Our starting design is a nanobody, modelled against a short helix of a bacterial DUF1905 domain-containing protein.

Target sequence: MVFTFTAPLWLWNGKGAWHFVTLPQDESSIIRMAVPRRGWGSVRVKARVGEAVWSTSIFPDSKAGAYLLPVKAEIRNAEGLAVGEPVTVTLSLDL

Starting nanobody: QVQLVETGGGLVQPGGSLRLSCTASGFTISDYVNNWVRQAPGKGLEWLSGIARVGGRTYYADSVKGRFTISRDNAKNTLYLQMNSLQPDDTAVYFCARFRYDPSGYFIDYWGQGTQVTVSS

Numbering is sequential along each chain, without antibody conventions. The binder's CDR2 meets the helix's acidic end, where Arg53 and Arg57 form salt bridges with target Asp26 and Glu27. Framework Trp47 covers target Ile30, Met33 and Ala34, and CDR3 reaches toward target Gly65. Every structure and every effect on binding here is computed, not measured. Each variant is made from the working design, the best so far, and only improvements are carried forward.

Problem. Evaluate tyrosine 106 to tryptophan with phenylalanine 107 to tyrosine: better binder, worse, or equivalent?

Solution. Better, by prediction, and both CDR3 replacements stay. Tyr106 hydrogen-bonds to the backbone of target Gly65 and Ala66. The larger tryptophan keeps the Gly65 bond, spreads over target Ser28, Arg32, Ala66 and Tyr67, and bonds to Arg32 through its own backbone. Neither residue at 107 makes a lasting contact, though the pairing leaves the credit unassigned.

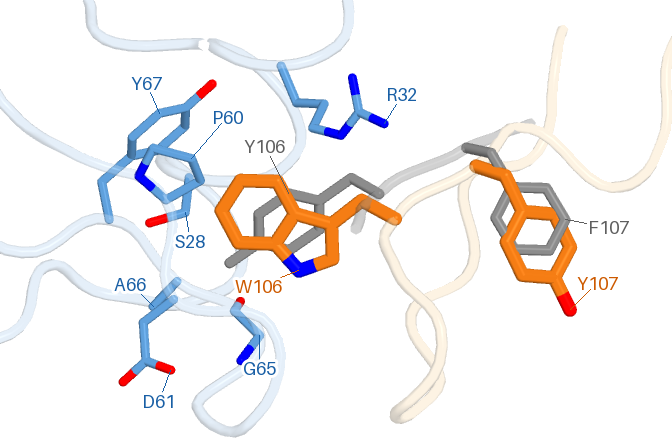
Tyrosine 106 to tryptophan and phenylalanine 107 to tyrosine, old side chains gray and new orange, with target residues including Arg32 and Gly65 in blue. Throughout, dashed lines are the polar contacts of just the one model drawn; the discussion ignores those that don't recur across predictions.

Problem. Before we order tryptophan 106 to asparagine with aspartate 109 to glutamate, does it hurt binding?

Solution. No, it is predicted to help, and this becomes the working design. Asn106 gives up the tryptophan's contacts, while Glu109 just reaches target Met33. Binder Tyr107 now lies against target Arg32, and binder Trp111 meets Met33 as Ile108 leaves it. This rearrangement may explain the gain, but neither replacement is tested alone.

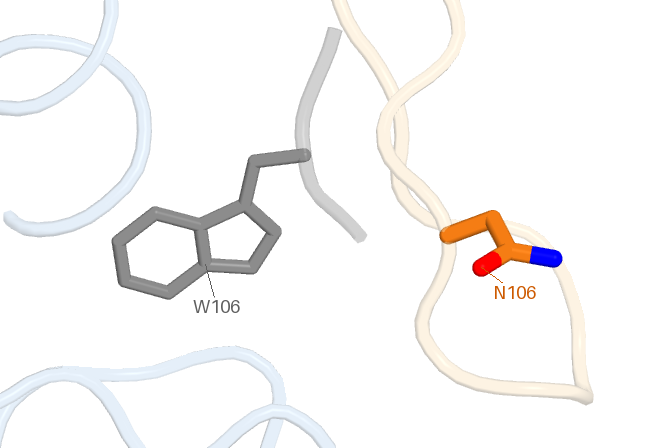
Tryptophan 106 to asparagine, the old binder laid onto the new pose, with no target residue near enough to draw.

Problem. If we built arginine 53 to leucine, would it beat the working design?

Solution. Probably not; it is predicted to fall short. Leucine preserves this CDR2 position's backbone hydrogen bond and packing with target Asp26, but has no charge for the salt bridge, the likely cost. The backbone bond between binder Asp62 and target Leu95 also goes.

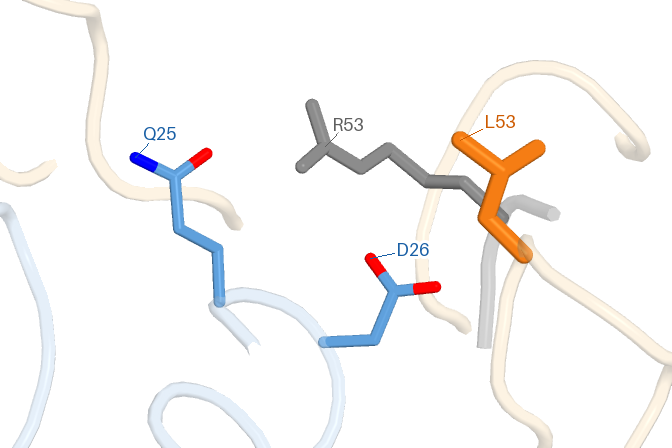
Arginine 53 to leucine, beside target Gln25 and Asp26.

Problem. Imagine changing only tyrosine 59 to arginine and tyrosine 107 to arginine. How would affinity compare?

Solution. Predicted affinity is far lower, and the binder has no reliable placement. In the working design, CDR2's Tyr59 rests on target Met1, Phe3 and Ile30 and hydrogen-bonds to Glu27, while Tyr107 lies on target Arg32. Positive charge plausibly suits neither a largely hydrophobic patch nor a neighbouring arginine.

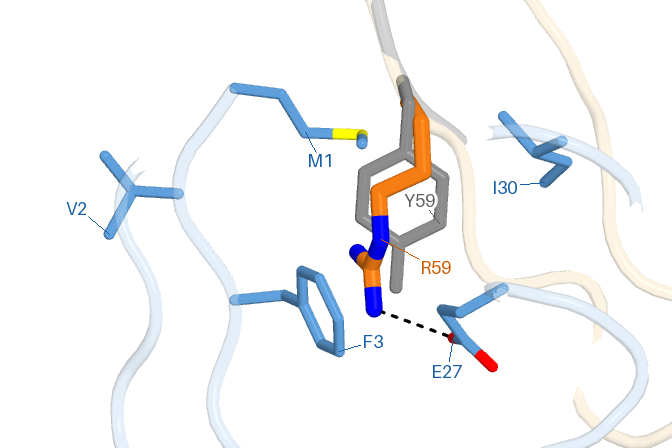
Tyrosine 59 to arginine, among target Met1, Phe3, Glu27 and Ile30.

Problem. Would glycine 50 to tyrosine with tyrosine 107 to glycine be preferred for engaging the target?

Solution. No, the working design is predicted to bind far better. CDR2's Gly50 only grazes target Ile30, yet a ring may not fit there, and glycine at 107 removes the ring lying on target Arg32. Without a dependable pose, both explanations remain inferences.

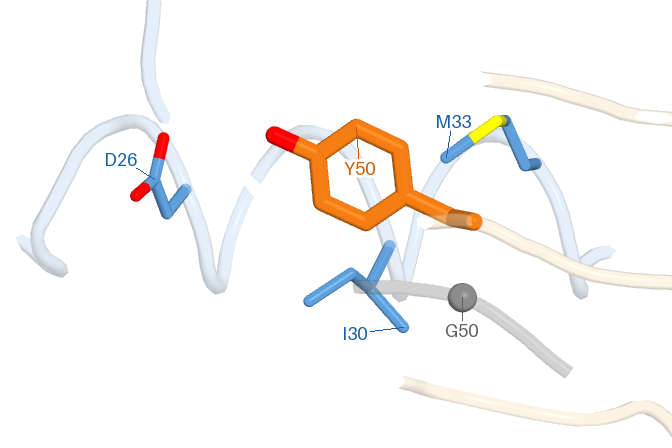
Glycine 50 to tyrosine, near target Asp26, Ile30 and Met33.

Problem. Up, down, or flat: what does arginine 53 to tyrosine with glutamate 109 to methionine do to binding?

Solution. Sharply down, in the prediction. Tyrosine cannot form arginine's salt bridge to target Asp26, which probably contributes. Glu109 only brushes target Met33, and the new complex is too uncertain to show what methionine does instead.

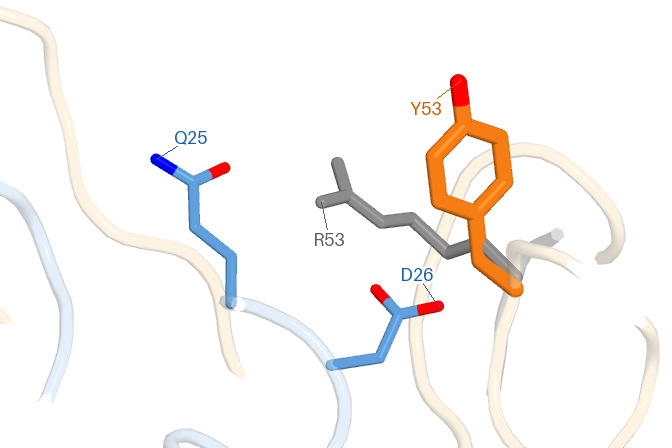
Arginine 53 to tyrosine, beside target Gln25 and Asp26.

Problem. Evaluate glycine 50 to glutamine with glycine 105 to leucine: better, worse, or equivalent?

Solution. A far worse predicted binder, with no convincing docking. These glycines make only glancing contact, Gly50 with target Ile30 and CDR3's Gly105 with target Ser62. Crowding at 50 would fit the tyrosine result too, although leucine could also disturb the CDR3 loop.

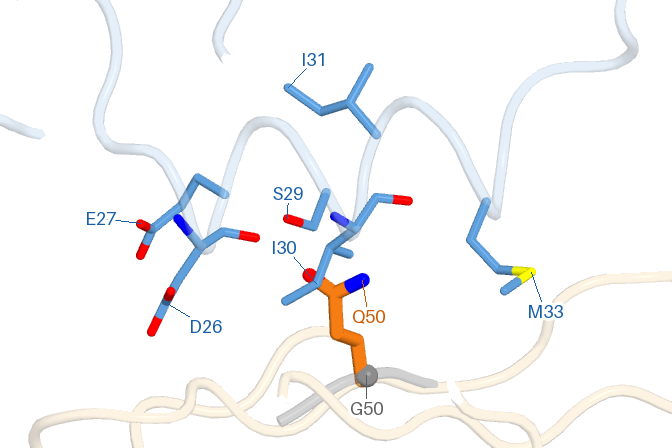
Glycine 50 to glutamine, the variant laid onto the earlier pose, near target Asp26, Ile30 and Met33.

Problem. Before valine 54 to leucine with tyrosine 59 to phenylalanine goes on the order sheet, does it hurt?

Solution. Yes, predicted binding suffers. Either residue at 54 only skims target Asp26. Phe59 still rests on target Met1, Glu27 and Ile30, but loses the Phe3 contact and, lacking a hydroxyl, the hydrogen bond to Glu27. That suggests the hydroxyl matters.

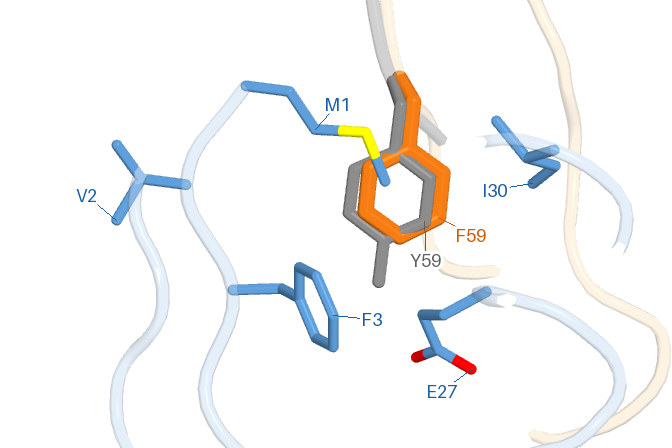
Tyrosine 59 to phenylalanine, among target Met1, Phe3, Glu27 and Ile30.

Problem. Once built, would valine 54 to leucine with tyrosine 59 to valine beat the working design?

Solution. It is expected to fall far short, with no trustworthy pose. This differs from the previous variant only at 59, so the steeper drop points there. Valine is probably too short to cover target Met1 and Ile30 as a ring does.

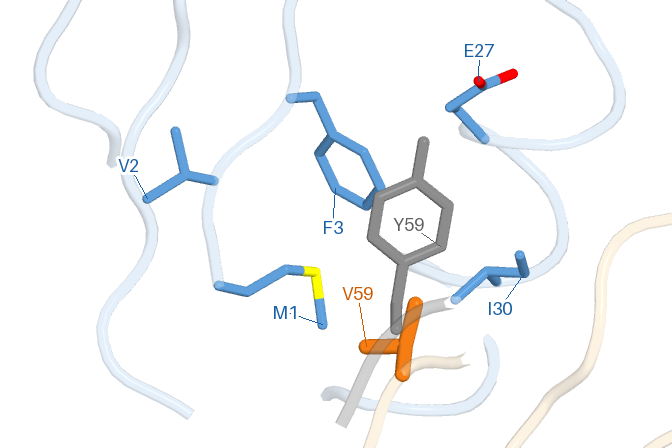
Tyrosine 59 to valine, with target Met1, Phe3, Glu27 and Ile30.

Problem. Imagine tyrosine 101 to aspartate as the only difference. How would affinity compare?

Solution. Predicted affinity is roughly unchanged, so tyrosine stays. This CDR3 residue hydrogen-bonds to target Arg32 and leans on Arg32 and Gly65, whereas aspartate holds no steady contact. The contacts do not explain why that loss is tolerated.

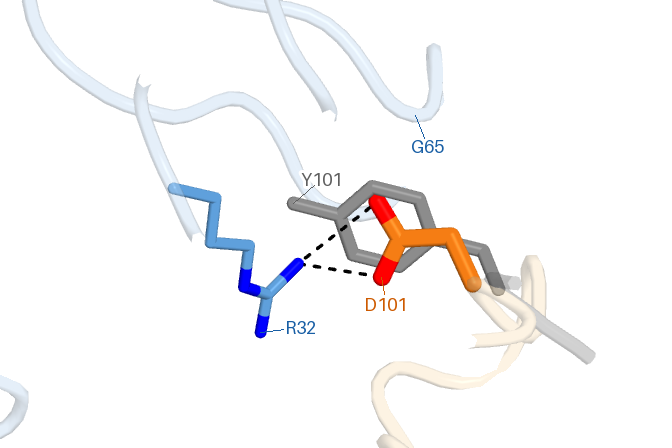
Tyrosine 101 to aspartate, near target Arg32 and Gly65.

Problem. Would we prefer arginine 53 to histidine with arginine 57 to histidine?

Solution. No, modelled binding is far weaker. His53 still hydrogen-bonds to target Asp26, but His57 hardly reaches target Glu27, and both salt bridges disappear. The binder shifts, and its Asn35 leaves target Met33. Histidine, shorter and mostly neutral, seems a poor partner for these acids.

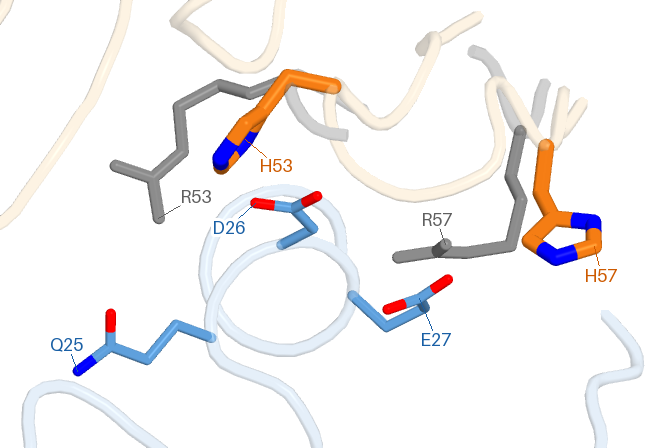
Arginines 53 and 57 to histidine, facing target Gln25, Asp26 and Glu27.

Problem. Up, down, or flat for arginine 57 to tyrosine with alanine 97 to tyrosine?

Solution. Predicted binding goes down. At the base of CDR3, Tyr97 presses on target Met33, which alanine scarcely reaches, but binder Asn35 loses its own contact there. Tyr57 forfeits the salt bridge to target Glu27, and the new packing apparently does not compensate.

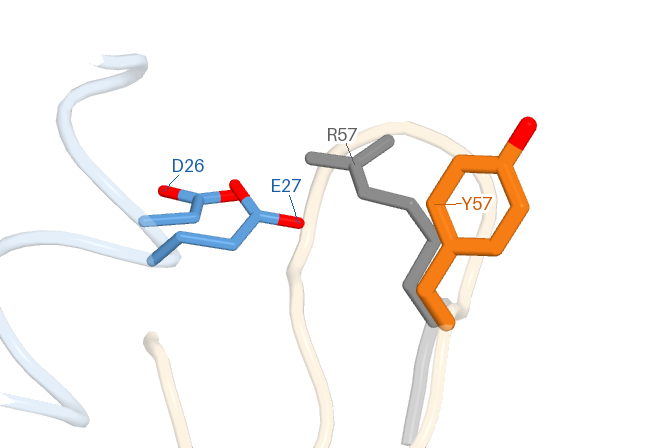
Arginine 57 to tyrosine, beside target Asp26 and Glu27.

Problem. Evaluate tyrosine 59 to isoleucine: better, worse, or equivalent?

Solution. Far worse, by prediction, with no settled placement, and here position 59 alone is responsible. Being hydrophobic seems insufficient: branched isoleucine offers neither a flat ring for target Met1, Phe3 and Ile30 nor a hydroxyl for Glu27.

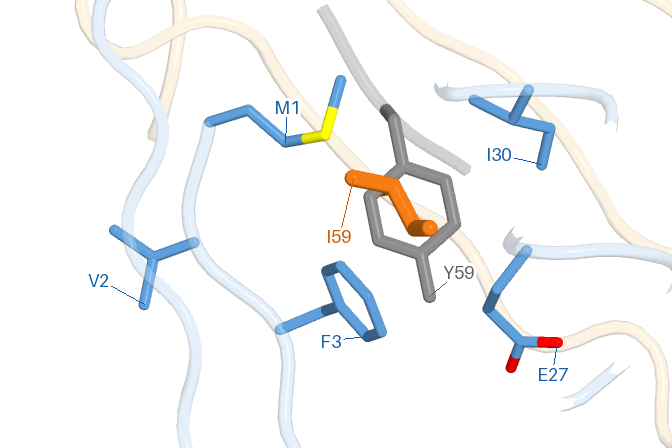
Tyrosine 59 to isoleucine, among target Met1, Phe3, Glu27 and Ile30.

Problem. Before we order phenylalanine 99 to serine, does it hurt binding?

Solution. No, it is predicted to help greatly, and it joins the working design. In CDR3, Phe99 lies against target Ser29 and Met33; serine instead hydrogen-bonds to Ser29. Binder Tyr101 now settles on target Ser28 and Ser29, and binder Tyr107 bonds to the Ser29 backbone. A small polar residue probably both suits this spot and lets its neighbours approach the helix.

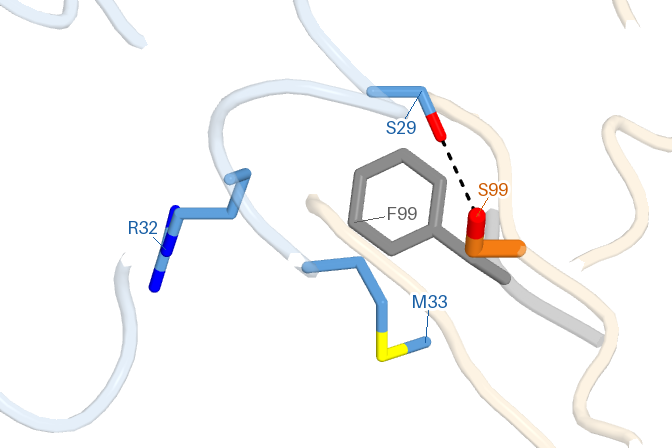
Phenylalanine 99 to serine, near target Ser29, Arg32 and Met33.

Problem. If built, would alanine 52 to arginine with glycine 105 to asparagine beat the working design?

Solution. Probably not; they are predicted to be even, so neither replacement stays. Ala52 touches target Asp26, while arginine forms salt bridges with both Asp26 and Glu27. Asn105 adds hydrogen bonds to target Gln25 and the Lys63 backbone. However, binder Arg57 trades its Glu27 bridge for target Val2 and Phe3, and binder Tyr107 loses its bond to target Ser29. Gains and losses may cancel.

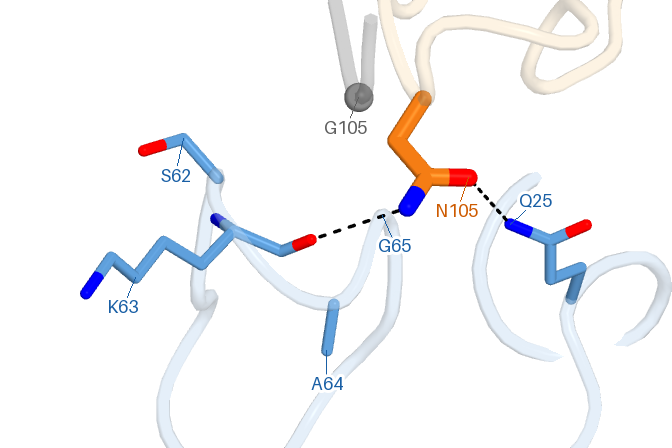
Glycine 105 to asparagine, near target Gln25, Lys63, Ala64 and Gly65.

Problem. Imagine glycine 105 to proline with tyrosine 107 to alanine. How would affinity compare?

Solution. Lower, according to the model. Position 105 remains marginal to the interface. Alanine loses Tyr107's hydrogen bonds to the backbone of target Ser29 and Met33, and most of its contact with Arg32. Binder Ser99 also releases Ser29. These losses seem to outweigh binder Pro103's new packing on target Gly65 and Ala66.

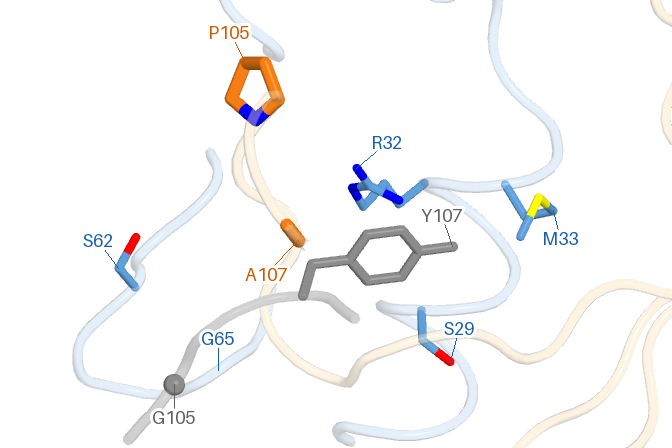
Tyrosine 107 to alanine and glycine 105 to proline, with target Ser29, Arg32, Met33 and Gly65.

Problem. Would arginine 100 to glutamate with tyrosine 101 to lysine be preferred?

Solution. No, the working design is predicted to bind better. Position 100 loses a faint contact with target Ser29. Lys101 bonds to the backbone of target Ser62 and stays on Gly65, but abandons Ser28, Ser29 and Ala66. The ring may matter more with binder Ser99 present, or Glu100 may be responsible.

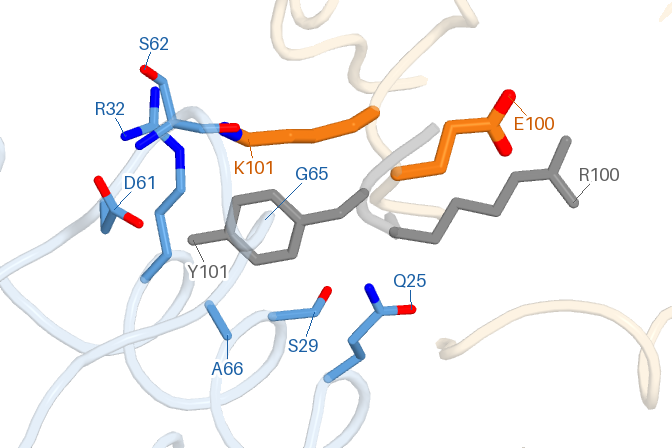
Tyrosine 101 to lysine and arginine 100 to glutamate, with target Ser29, Ser62, Gly65 and Ala66.

Problem. Up, down, or flat for asparagine 35 to aspartate with arginine 98 to glutamine?

Solution. Computed binding is down. CDR1's position 35 still touches target Met33, and binder Ala97 joins it, while position 98 loses its slight contact. Hydrogen bonds from binder Tyr107 to Met33 and binder Asp62 to target Leu95 disappear. A charge against methionine may be costly, but the replacements cannot be separated.

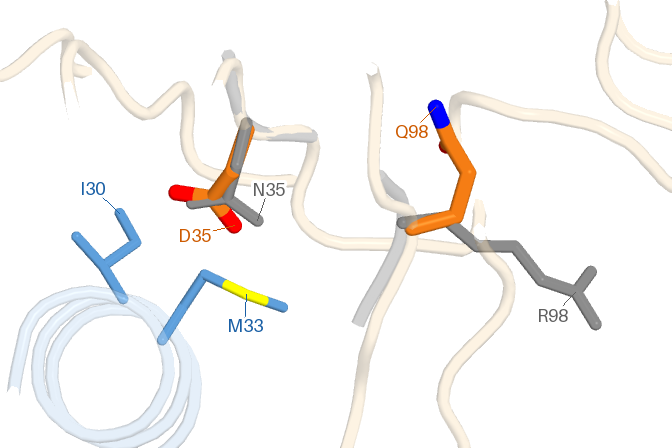
Asparagine 35 to aspartate and arginine 98 to glutamine, near target Ile30 and Met33.

The best design of the series carries phenylalanine 99 to serine, tyrosine 106 to asparagine, phenylalanine 107 to tyrosine and aspartate 109 to glutamate. It is predicted to bind far better than the start, with a confidently modelled interface.

Final nanobody: QVQLVETGGGLVQPGGSLRLSCTASGFTISDYVNNWVRQAPGKGLEWLSGIARVGGRTYYADSVKGRFTISRDNAKNTLYLQMNSLQPDDTAVYFCARSRYDPSGNYIEYWGQGTQVTVSS

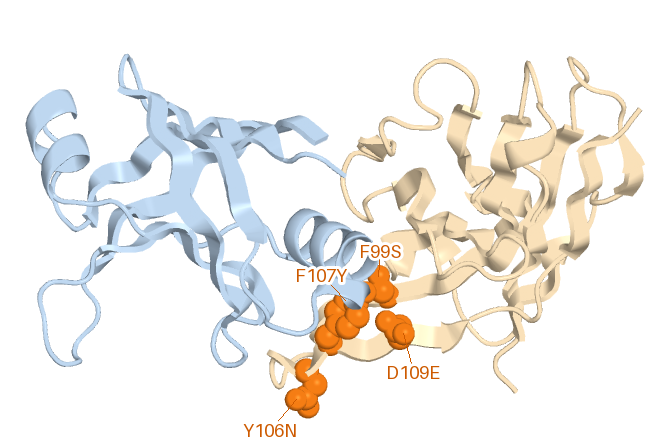
The whole final complex, target pale blue and binder pale orange, with side chains that differ from the start as orange spheres.

So what does this target want? In CDR2, the predictions favor arginines at 53 and 57 facing target Asp26 and Glu27, and tyrosine at 59, its ring on the hydrophobic patch and its hydroxyl toward Glu27. In CDR3 they favor a small polar serine at 99 against target Ser29, with tyrosines at 101 and 107 alongside. Binder Asn35, Val37, Trp47, Glu109 and Trp111 surround target Met33.

The predictions argue against losing the ring at 59 or the CDR2 charges and, less certainly because those replacements come in pairs, against bulk at 50, a small residue at 107 or an acid at 35. They do not reliably reward added contacts, so judge each side chain also by what it lets its neighbours do.